# Mutating a minibinder against acyloxyacyl hydrolase

The target is acyloxyacyl hydrolase from Nitrospiria, possibly a single domain of it.

Target sequence: MMVFQGPGHTKEIELISIGTRVGINSETLGIPPTEKEDFEQYDVFAVIGLPWSWEFPSGWEIRWRLNATAGALRAAGDTGFITELSPGLSFTKPSWNLTFDLGGGWAYLSDYKFGKQDIGGPFQIIGHGGLTYHLPWHVSIGWRFHHMSDATIYGTDNRGVDLHMLELSYRF

Starting binder: SRKESAKRFVSLLRSLADSLPPDSPGAKVLRYAADMVEAASDDDDISLDTIFNIGEAAADIARDLQ

Here is the predicted structure of the unmutated complex.
């Protein structure tokens, strides 16, 4: 383990939180709708803190994290398995009990055709951002915007999935 | 205490799962999350075994959710 003086330092790899998420389609205010089917996602997630972090005099803390998820993606009466792995950065202001985070990475799907919507294939790219409020009792609640698409890996006309997620987690 | 808080959170997740249809994906993932928090809160160390156990939980979820 290596510790730096000043705002940046090296921490141990640690389990930050474990939680669960429920997500539903994200709709824009524009027309037409962005998805062809109504998607739901239910998963469990774990957040692993990576060694690289920075603490600033303003109270902000920035840290590299690894997010892992496993769960179900549902639409059109079908349920498939989804698992995700995404590195990301968290921006925490402890005095506000608030963390903002951004991440991106990969998802694997057991099913990628749901009724009228073809997501393209089993390998997907994800990007997401979230706000997490830290309650007493080591509990956190959060909101997340989650984008998944094949980034044209499987063709140019496949439609990905955009979700709003609510999160409930325990902080270690 | 931290251990007491973890037990209350686990109980909350299991209660939420019990309020849903028992074979629903939501109920299943809530129970997996509860099991994982319970197991992790009993150990004070984050180790490679903990990380591997998270990976094995994903495989179990895949089999259970099919």
């Amino acid at each position: 383990m290596m510790v730096f003086q000043g705002p940046g330092h090296t921490k141990e790899i640690e389990l930050i939180s474990i939680g669960t998420r429920v997500g539903i389609n994200s709709e824009t205010l524009g027309i037409p709708p962005t998805e062809k089917e109504d998607f739901e996602q239910y998963d469990v997630f774990a957040v692993i803190g990576l060694p690289w972090s920075w603490e600033f005099p303003s109270g902000w803390e920035i840290r590299w994290r690894l997010n892992a998820t496993a769960g179900a993606l549902r639409a059109a009466g079908d349920t498939g398995f989804i698992t995700e792995l995404s590195p990301g950065l968290s921006f925490t202001k402890p005095s506000w009990n608030l963390t903002f985070d951004l991440g991106g990475g990969w998802a694997y799907l057991s099913d990628y055709k749901f009724g009228k919507q073809d997501i393209g294939g089993p390998f997907q790219i994800i990007g997401h951002g979230g706000l997490t409020y830290h309650l007493p009792w080591h509990v956190s609640i959060g909101w997340r915007f989650h984008h998944m698409s094949d980034a044209t890996i499987y063709g140019t006309d496949n439609r990905g999935v955009d979700l709003h997620m609510l999160e409930l987690s325990y902080r270690f | 205490s931290r251990k007491e808080s973890a037990k209350r959170f686990v109980s909350l997740l299991r209660s939420l799962a019990d309020s849903l249809p028992p074979d629903s994906p939501g109920a299943k993932v809530l129970r997996y999350a509860a099991d994982m928090v319970e197991a992790a809160s009993d150990d004070d160390d984050i180790s490679l075994d903990t990380i591997f156990n998270i990976g094995e939980a994903a495989a179990d979820i895949a089999r259970d959710l099919q």

Every structure here is a computed model of binder and target together, and every binding outcome is predicted from those models rather than measured.

1. What does F9T, in the binder's first helix, do to the starting design, our first template? Prediction: Computed binding goes down sharply. Phe9 lies against the target's Val139, Leu168, Ser169 and Tyr170, whereas the Thr9 variant cannot be placed on the target with confidence. A small polar side chain probably cannot cover this largely hydrophobic strand surface as an aromatic ring does. The template stays.

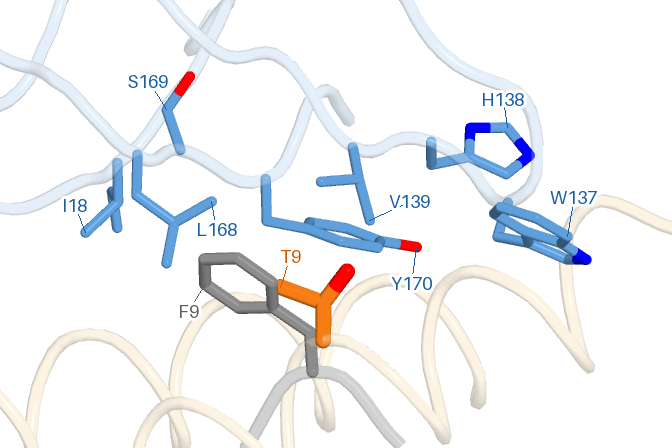
F9T beside target Val139, Leu168, Ser169 and Tyr170, with the old side chain gray, the new one orange and target residues blue. Dashes in these pictures mark polar contacts in a single prediction; the discussion ignores those that don't recur across predictions.

2. How does the second helix respond to P25E together with V37L? Prediction: The modelled interaction gets much weaker. In the template, Pro25 rests on the target's Tyr42 and Arg74, and Val37 on its Ile18 and Tyr170. The variant has no reliable binding position. Trading a compact ring for a flexible acid could be responsible, as could lengthening a fitted side chain, and the pair is dropped.

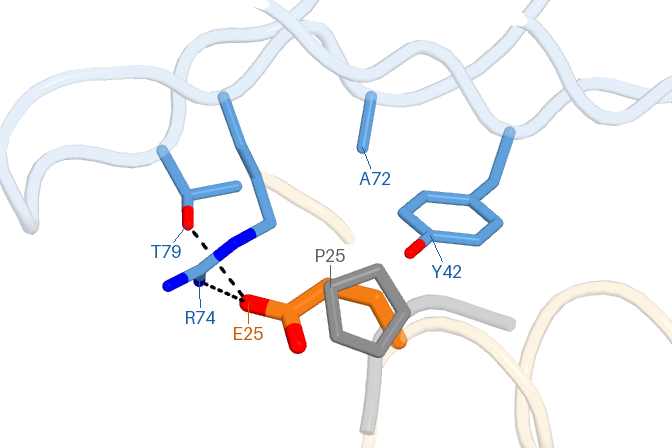
P25E near target Tyr42, Ala72, Arg74 and Thr79.

3. What follows from A62E in the third helix? Prediction: Computed binding is essentially unchanged. Ala62 touches the target's Phe81, and so does Glu62. Glutamate may offer its short hydrocarbon stem to the ring while keeping its charge in solvent. With nothing gained, the template keeps alanine.

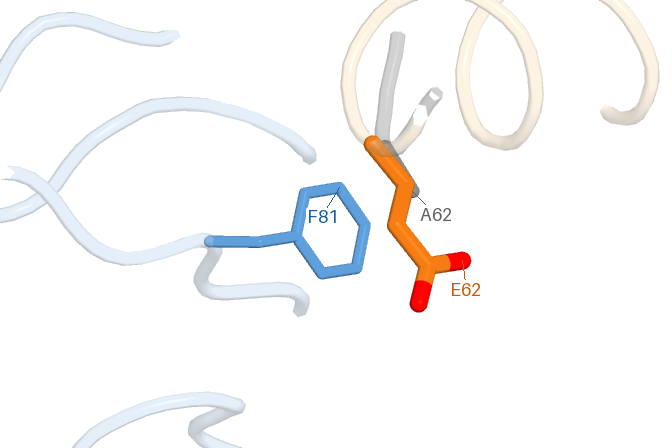
A62E next to target Phe81.

4. What about P25H on its own? Prediction: Predicted affinity is lower. His25 retains proline's contacts with the target's Tyr42 and Arg74 and also reaches its Ala72 and Thr79. Elsewhere, binder Leu13 meets target Leu168 and binder Ile51 meets target Ile48, while binder Ala33 leaves target Val44. The added contacts do not explain the decline, though proline's rigidity may help position the second helix. Pro25 stays.

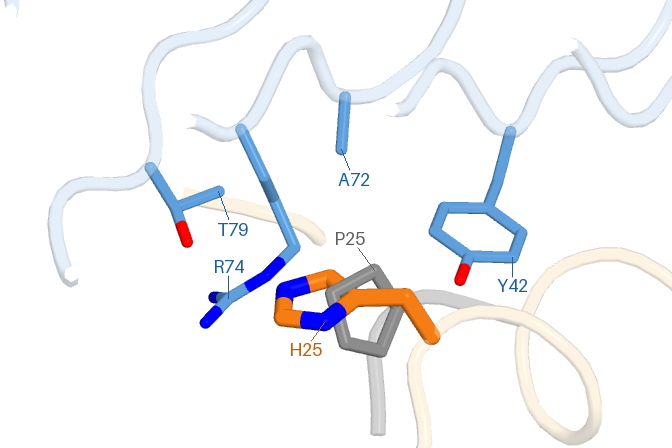
P25H among target Tyr42, Ala72, Arg74 and Thr79.

5. Suppose the loop before the third helix receives I46G: what then? Prediction: The variant scores below the template. Ile46 leans on the target's Glu14 and Leu15, but glycine, having no side chain, makes no lasting contact. Binder Ile51 picks up target Ile48, evidently without making up the difference. Lost packing and a looser loop are both plausible costs, and the mutation is set aside.

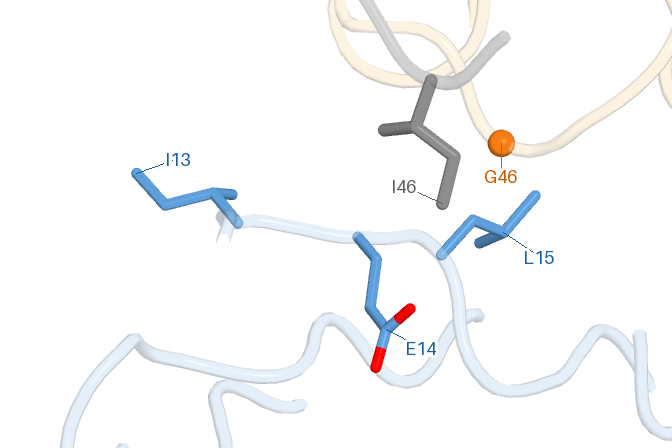
I46G alongside target Ile13, Glu14 and Leu15.

6. Where do S5M and G26W take the design? Prediction: Computed binding falls steeply. Ser5, in the first helix, sits against the target's Trp137, and Gly26, in the second, only grazes its Tyr42. After both grow, the model finds no dependable arrangement. Tryptophan may be too large for a space that held glycine, but methionine's part cannot be separated out. Neither is kept.

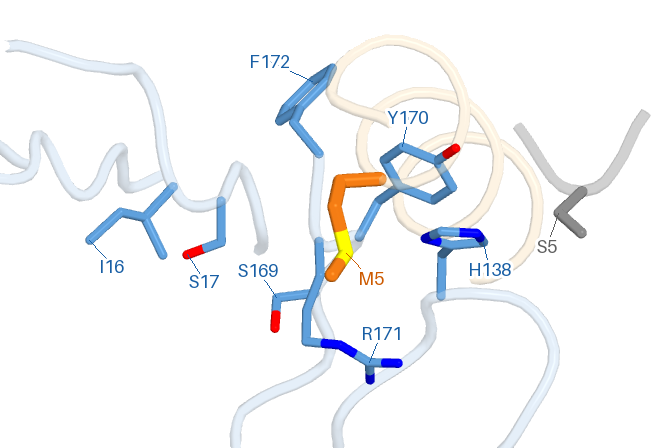
S5M near target His138, Ser169, Tyr170 and Phe172.

7. What does S5D alone do? Prediction: The modelled interaction holds about steady. Asp5 keeps serine's contact with the target's Trp137 and adds a hydrogen bond to its His138, while binder Ile51 gains target Ile48. An exposed hydrogen bond often earns little because it replaces bonds to water, which may be the case here. The template is unchanged.

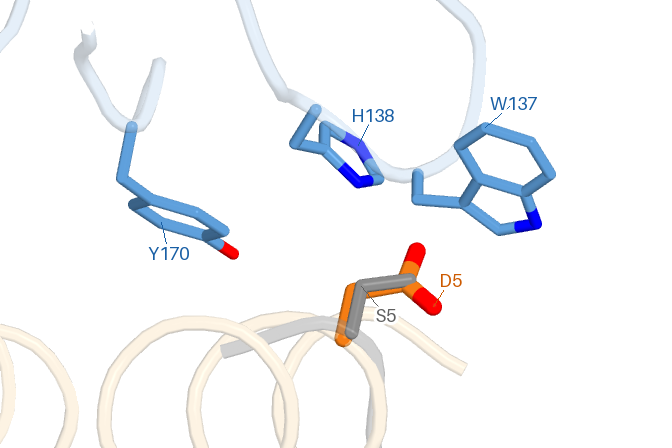
S5D with target Trp137, His138 and Tyr170.

8. How does L65F, near the end of the third helix, fare? Prediction: Computed binding goes up. Leu65 covers the target's Gly71 and Ala72, and Phe65 keeps both while extending to its Phe81. Those small strand residues probably leave a shallow platform that suits a flat ring, with an aromatic neighbour at its edge. This variant becomes the template.

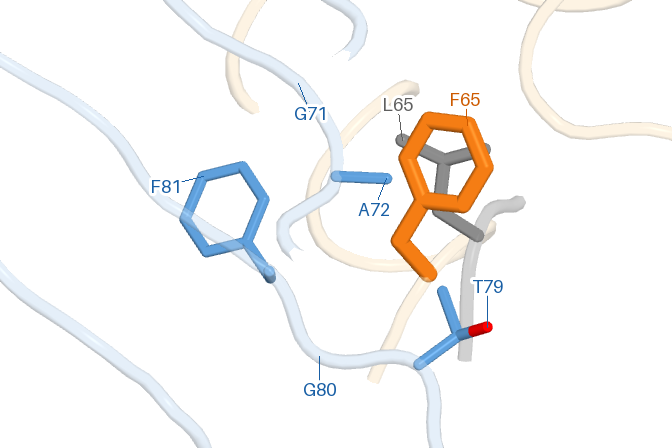
L65F by target Gly71, Ala72 and Phe81.

9. What happens with F9P? Prediction: The variant scores far below the template. Phe9's packing against the target's Val139, Leu168, Ser169 and Tyr170 gives way to a complex that cannot be modelled with any assurance. Proline removes the broad ring and, lacking a backbone NH, tends to disrupt a helix, so both effects may contribute. Phe9 remains.

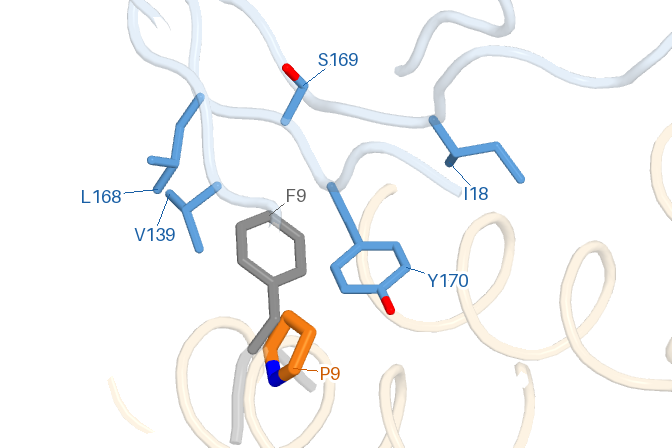
F9P facing target Val139, Leu168, Ser169 and Tyr170.

10. What is the effect of I61E in the third helix? Prediction: Predicted affinity is much lower. Ile61 sits on the target's Ala70, Gly71 and Phe81, while Glu61 makes no stable contact, and binder Phe65 also loses target Phe81. New contacts from binder Ile46, Leu48 and Ile51, to target Phe172, Ile13 and Leu15 respectively, do not rescue it. Unlike position 62, this site appears too enclosed in nonpolar surface for a charge. Isoleucine is retained.

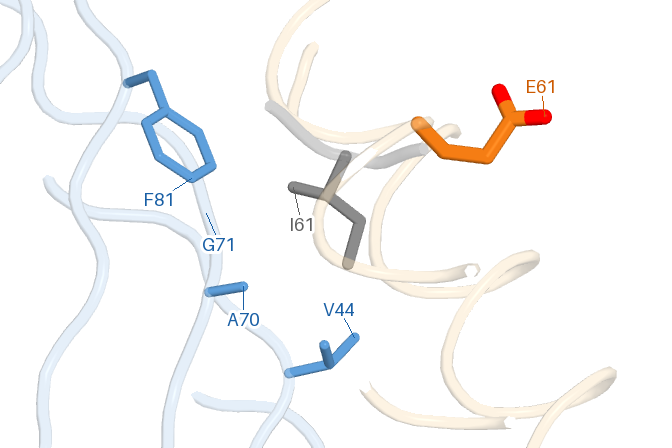
I61E near target Val44, Ala70, Gly71 and Phe81.

11. How do A33L and I54Y perform together? Prediction: The modelled interaction weakens greatly. Ala33, in the second helix, fits against the target's Val44, and Ile54, in the third, just brushes its Ala46. With the larger residues there is no convincing docked structure. Crowding at the interface or between the binder's helices is a reasonable guess, though either mutation could cause it. Both are discarded.

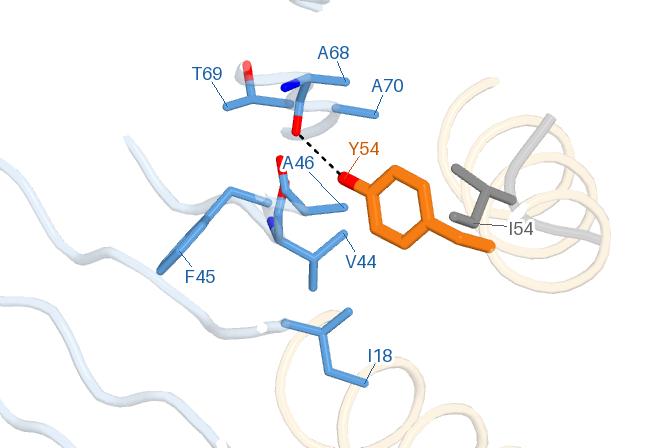
I54Y near target Ile18, Val44, Ala46 and Ala68.

12. And if L13S is combined with M36Q? Prediction: Computed binding drops a long way. Leu13, in the first helix, only skims the target's Thr20 and Leu168, while Met36, in the second, lies on its Ile18 and Val44. The variant's placement is uncertain. Both mutations make a hydrophobic position polar, which could weaken the interface, the binder's own core, or both. The template stands.

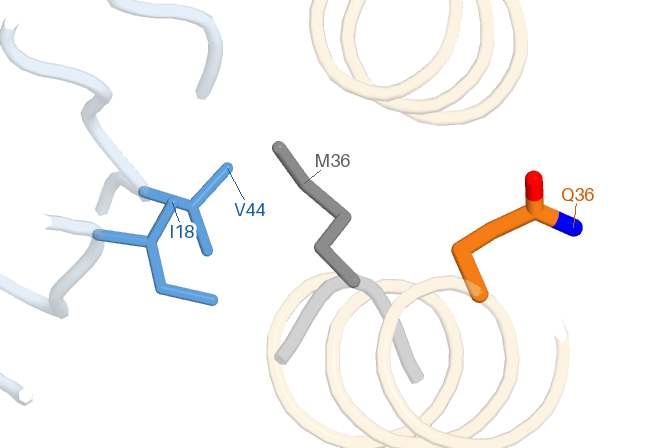
M36Q beside target Ile18 and Val44.

13. What comes of I46V in the loop? Prediction: The variant scores about level with the template. Ile46 now touches the target's Ile13, Glu14 and Leu15, and valine gives up only Ile13. Set beside the glycine of step 5, this suggests that a branched hydrophobic side chain is useful here but its exact length matters little. Ile46 is carried on.

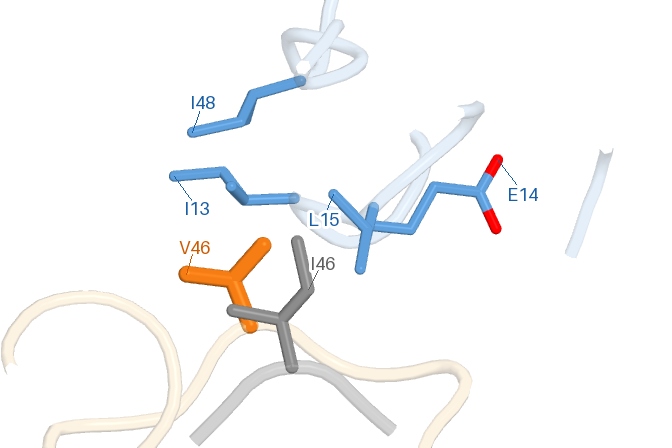
I46V with target Ile13, Glu14 and Leu15.

14. What do R2Q and F65Y, at opposite ends of the binder, bring? Prediction: Predicted affinity is far lower. Arg2 makes backbone-mediated hydrogen bonds with the target's Tyr170 and Phe172 and rests on the latter, while Phe65 covers target Gly71, Ala72 and Phe81. Neither replacement holds a consistent contact, the binder shifts, and its Ile61 leaves target Ala70 and Phe81. Glutamine's shorter reach or tyrosine's hydroxyl in a nonpolar site could be to blame. Neither goes forward.

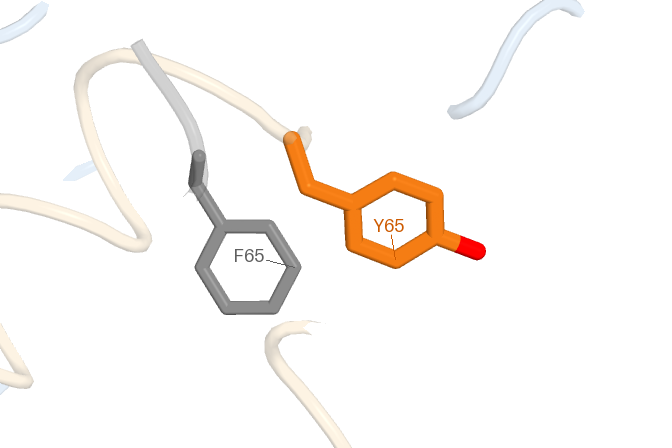
The site of F65Y, shown on the binder alone.

15. What results when S5D is paired with A58L? Prediction: The modelled interaction gets stronger. Asp5 again keeps the target's Trp137 and hydrogen bonds to its His138. In the third helix, Ala58 scarcely reaches target Ala70 and Phe81, whereas Leu58 settles against target Val44, Ala68 and Ala70. Binder Val29, Ile51 and Ile54 gain target Val44, Ile48 and Leu15 respectively, although binder Ile61 lets go of target Gly71 and Phe81. Since S5D was neutral in step 7, leucine filling a hydrophobic gap is the likelier cause, but it is never tested alone. Both mutations enter the template.

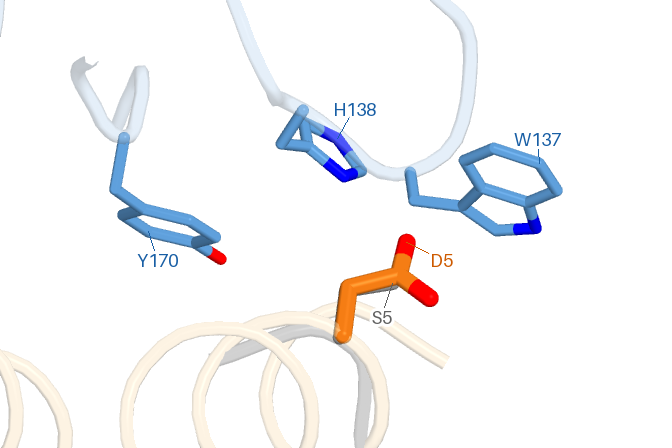
S5D next to target Trp137, His138 and Tyr170.

16. How does the first helix take F9S with L16F? Prediction: Computed binding goes down. Ser9 still touches the target's Tyr170 but loses the ring's contacts with its Val139, Leu168 and Ser169. Leu16 was only marginally in touch with target Leu168, and Phe16 finds no steady partner. The uncovered patch is a likely cost, though the two mutations are not separated. The template is kept.

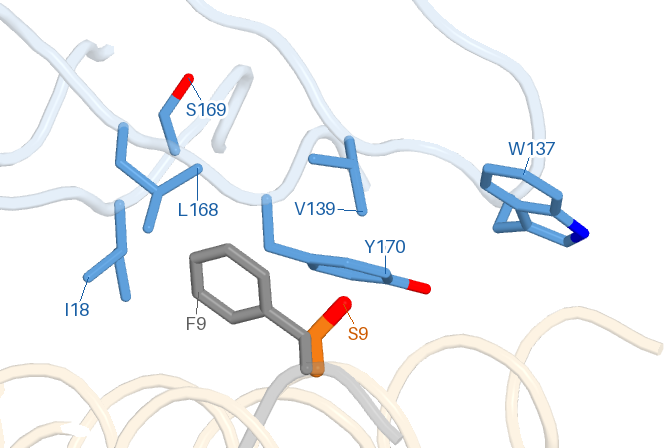
F9S near target Val139, Leu168, Ser169 and Tyr170.

17. What about R8W alongside F9I? Prediction: This pair scores below the template. Arg8 hardly meets the target's Trp137, whereas Trp8 lies against both Trp137 and Val139 of the target. Ile9 holds target Val139 and Tyr170 but misses Leu168 and Ser169. Hydrophobic character at position 9 may be insufficient without phenylalanine's shape, and whatever tryptophan contributes, the net result is a loss. Neither is adopted.

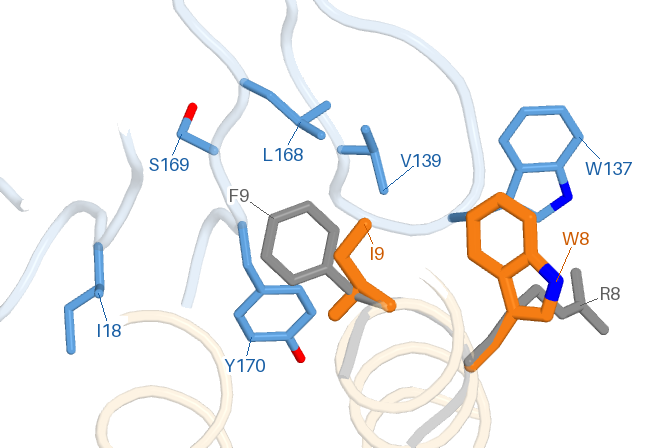
F9I and R8W with target Trp137, Val139, Leu168 and Tyr170.

18. What is the outcome of F9L with A33R? Prediction: The modelled interaction is far weaker. The template sets Phe9 on the target's Val139, Leu168, Ser169 and Tyr170, and Ala33 on its Val44, but the variant yields no trustworthy placement. Leucine may cover less than the ring, and a long, charged arginine seems ill suited to a close hydrophobic contact. Their shares are unknown, and both are left behind.

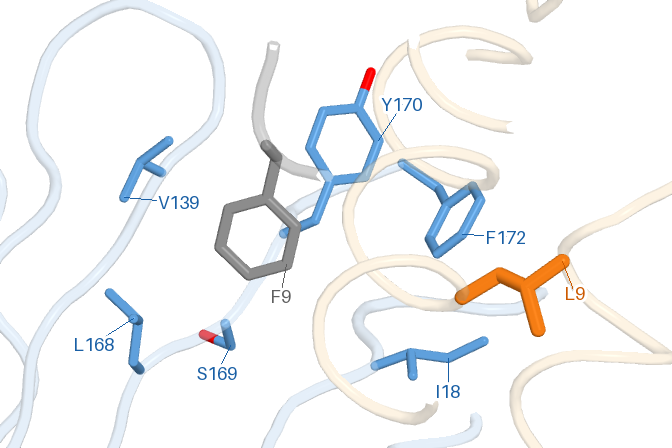
F9L beside target Val139, Leu168, Ser169 and Tyr170.

19. What does M36F do in the second helix? Prediction: Predicted affinity is lower. Phe36 keeps methionine's contacts with the target's Ile18 and Val44 and adds its Ala46. Binder Leu58 gains target Thr69, while binder Ile54 loses target Ile18. These contacts offer no clear explanation, though a rigid ring may displace neighbours that flexible methionine accommodates. Met36 stays.

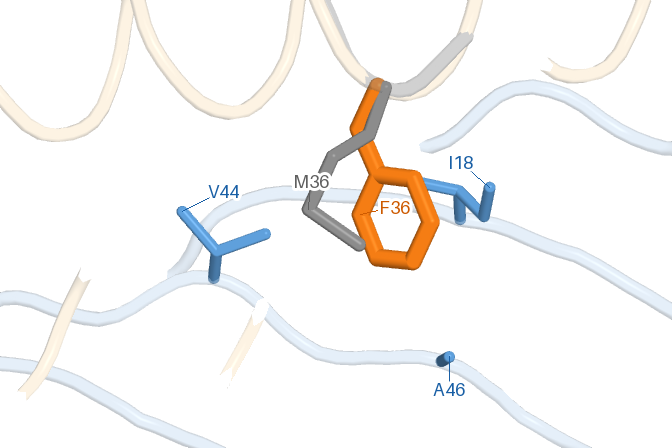
M36F among target Ile18, Val44 and Ala46.

The best design overall is the template from step 15, carrying S5D, A58L and L65F. Its predicted affinity is far higher than the starting binder's, and its interface is modelled with confidence.

Final binder: SRKEDAKRFVSLLRSLADSLPPDSPGAKVLRYAADMVEAASDDDDISLDTIFNIGEALADIARDFQ

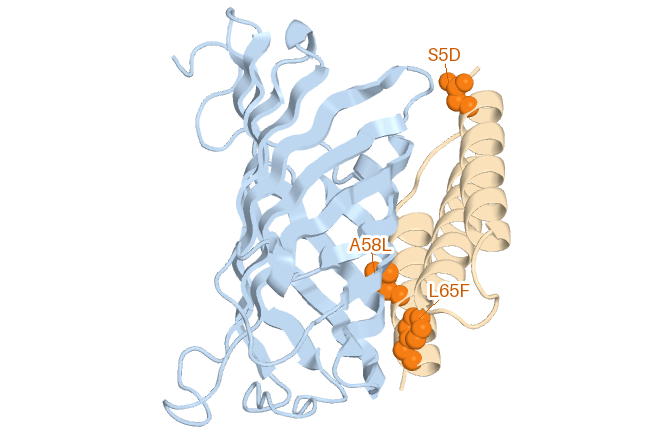
The final complex, with the target pale blue, the binder pale orange and the side chains changed by S5D, A58L and L65F as orange spheres.

So what does this target want? The predictions favor hydrophobic side chains fitted closely to its strands. In the binder's first helix, they favor Phe9 over target Val139, Leu168, Ser169 and Tyr170, since every variant replacing it scores lower. Nearby, binder Arg2 makes a backbone hydrogen bond to target Tyr170, and binder position 5 accepts serine or aspartate.

In the second helix, the models favor compact Pro25 by target Tyr42 and Arg74, and flexible Met36 on target Ile18 and Val44. Binder Ala33 and Val37 are worth preserving, though they are only changed in pairs. The following loop suits isoleucine or valine at position 46.

In the third helix, the predictions favor aromatic Phe65 over target Gly71, Ala72 and Phe81, nonpolar Ile61 at target Ala70, and probably Leu58 against target Val44, Ala68 and Ala70. They argue against charge at binder position 61, although position 62 tolerates it, against glycine at 46, and against adding bulk at 25 or 36 simply to touch more of the target.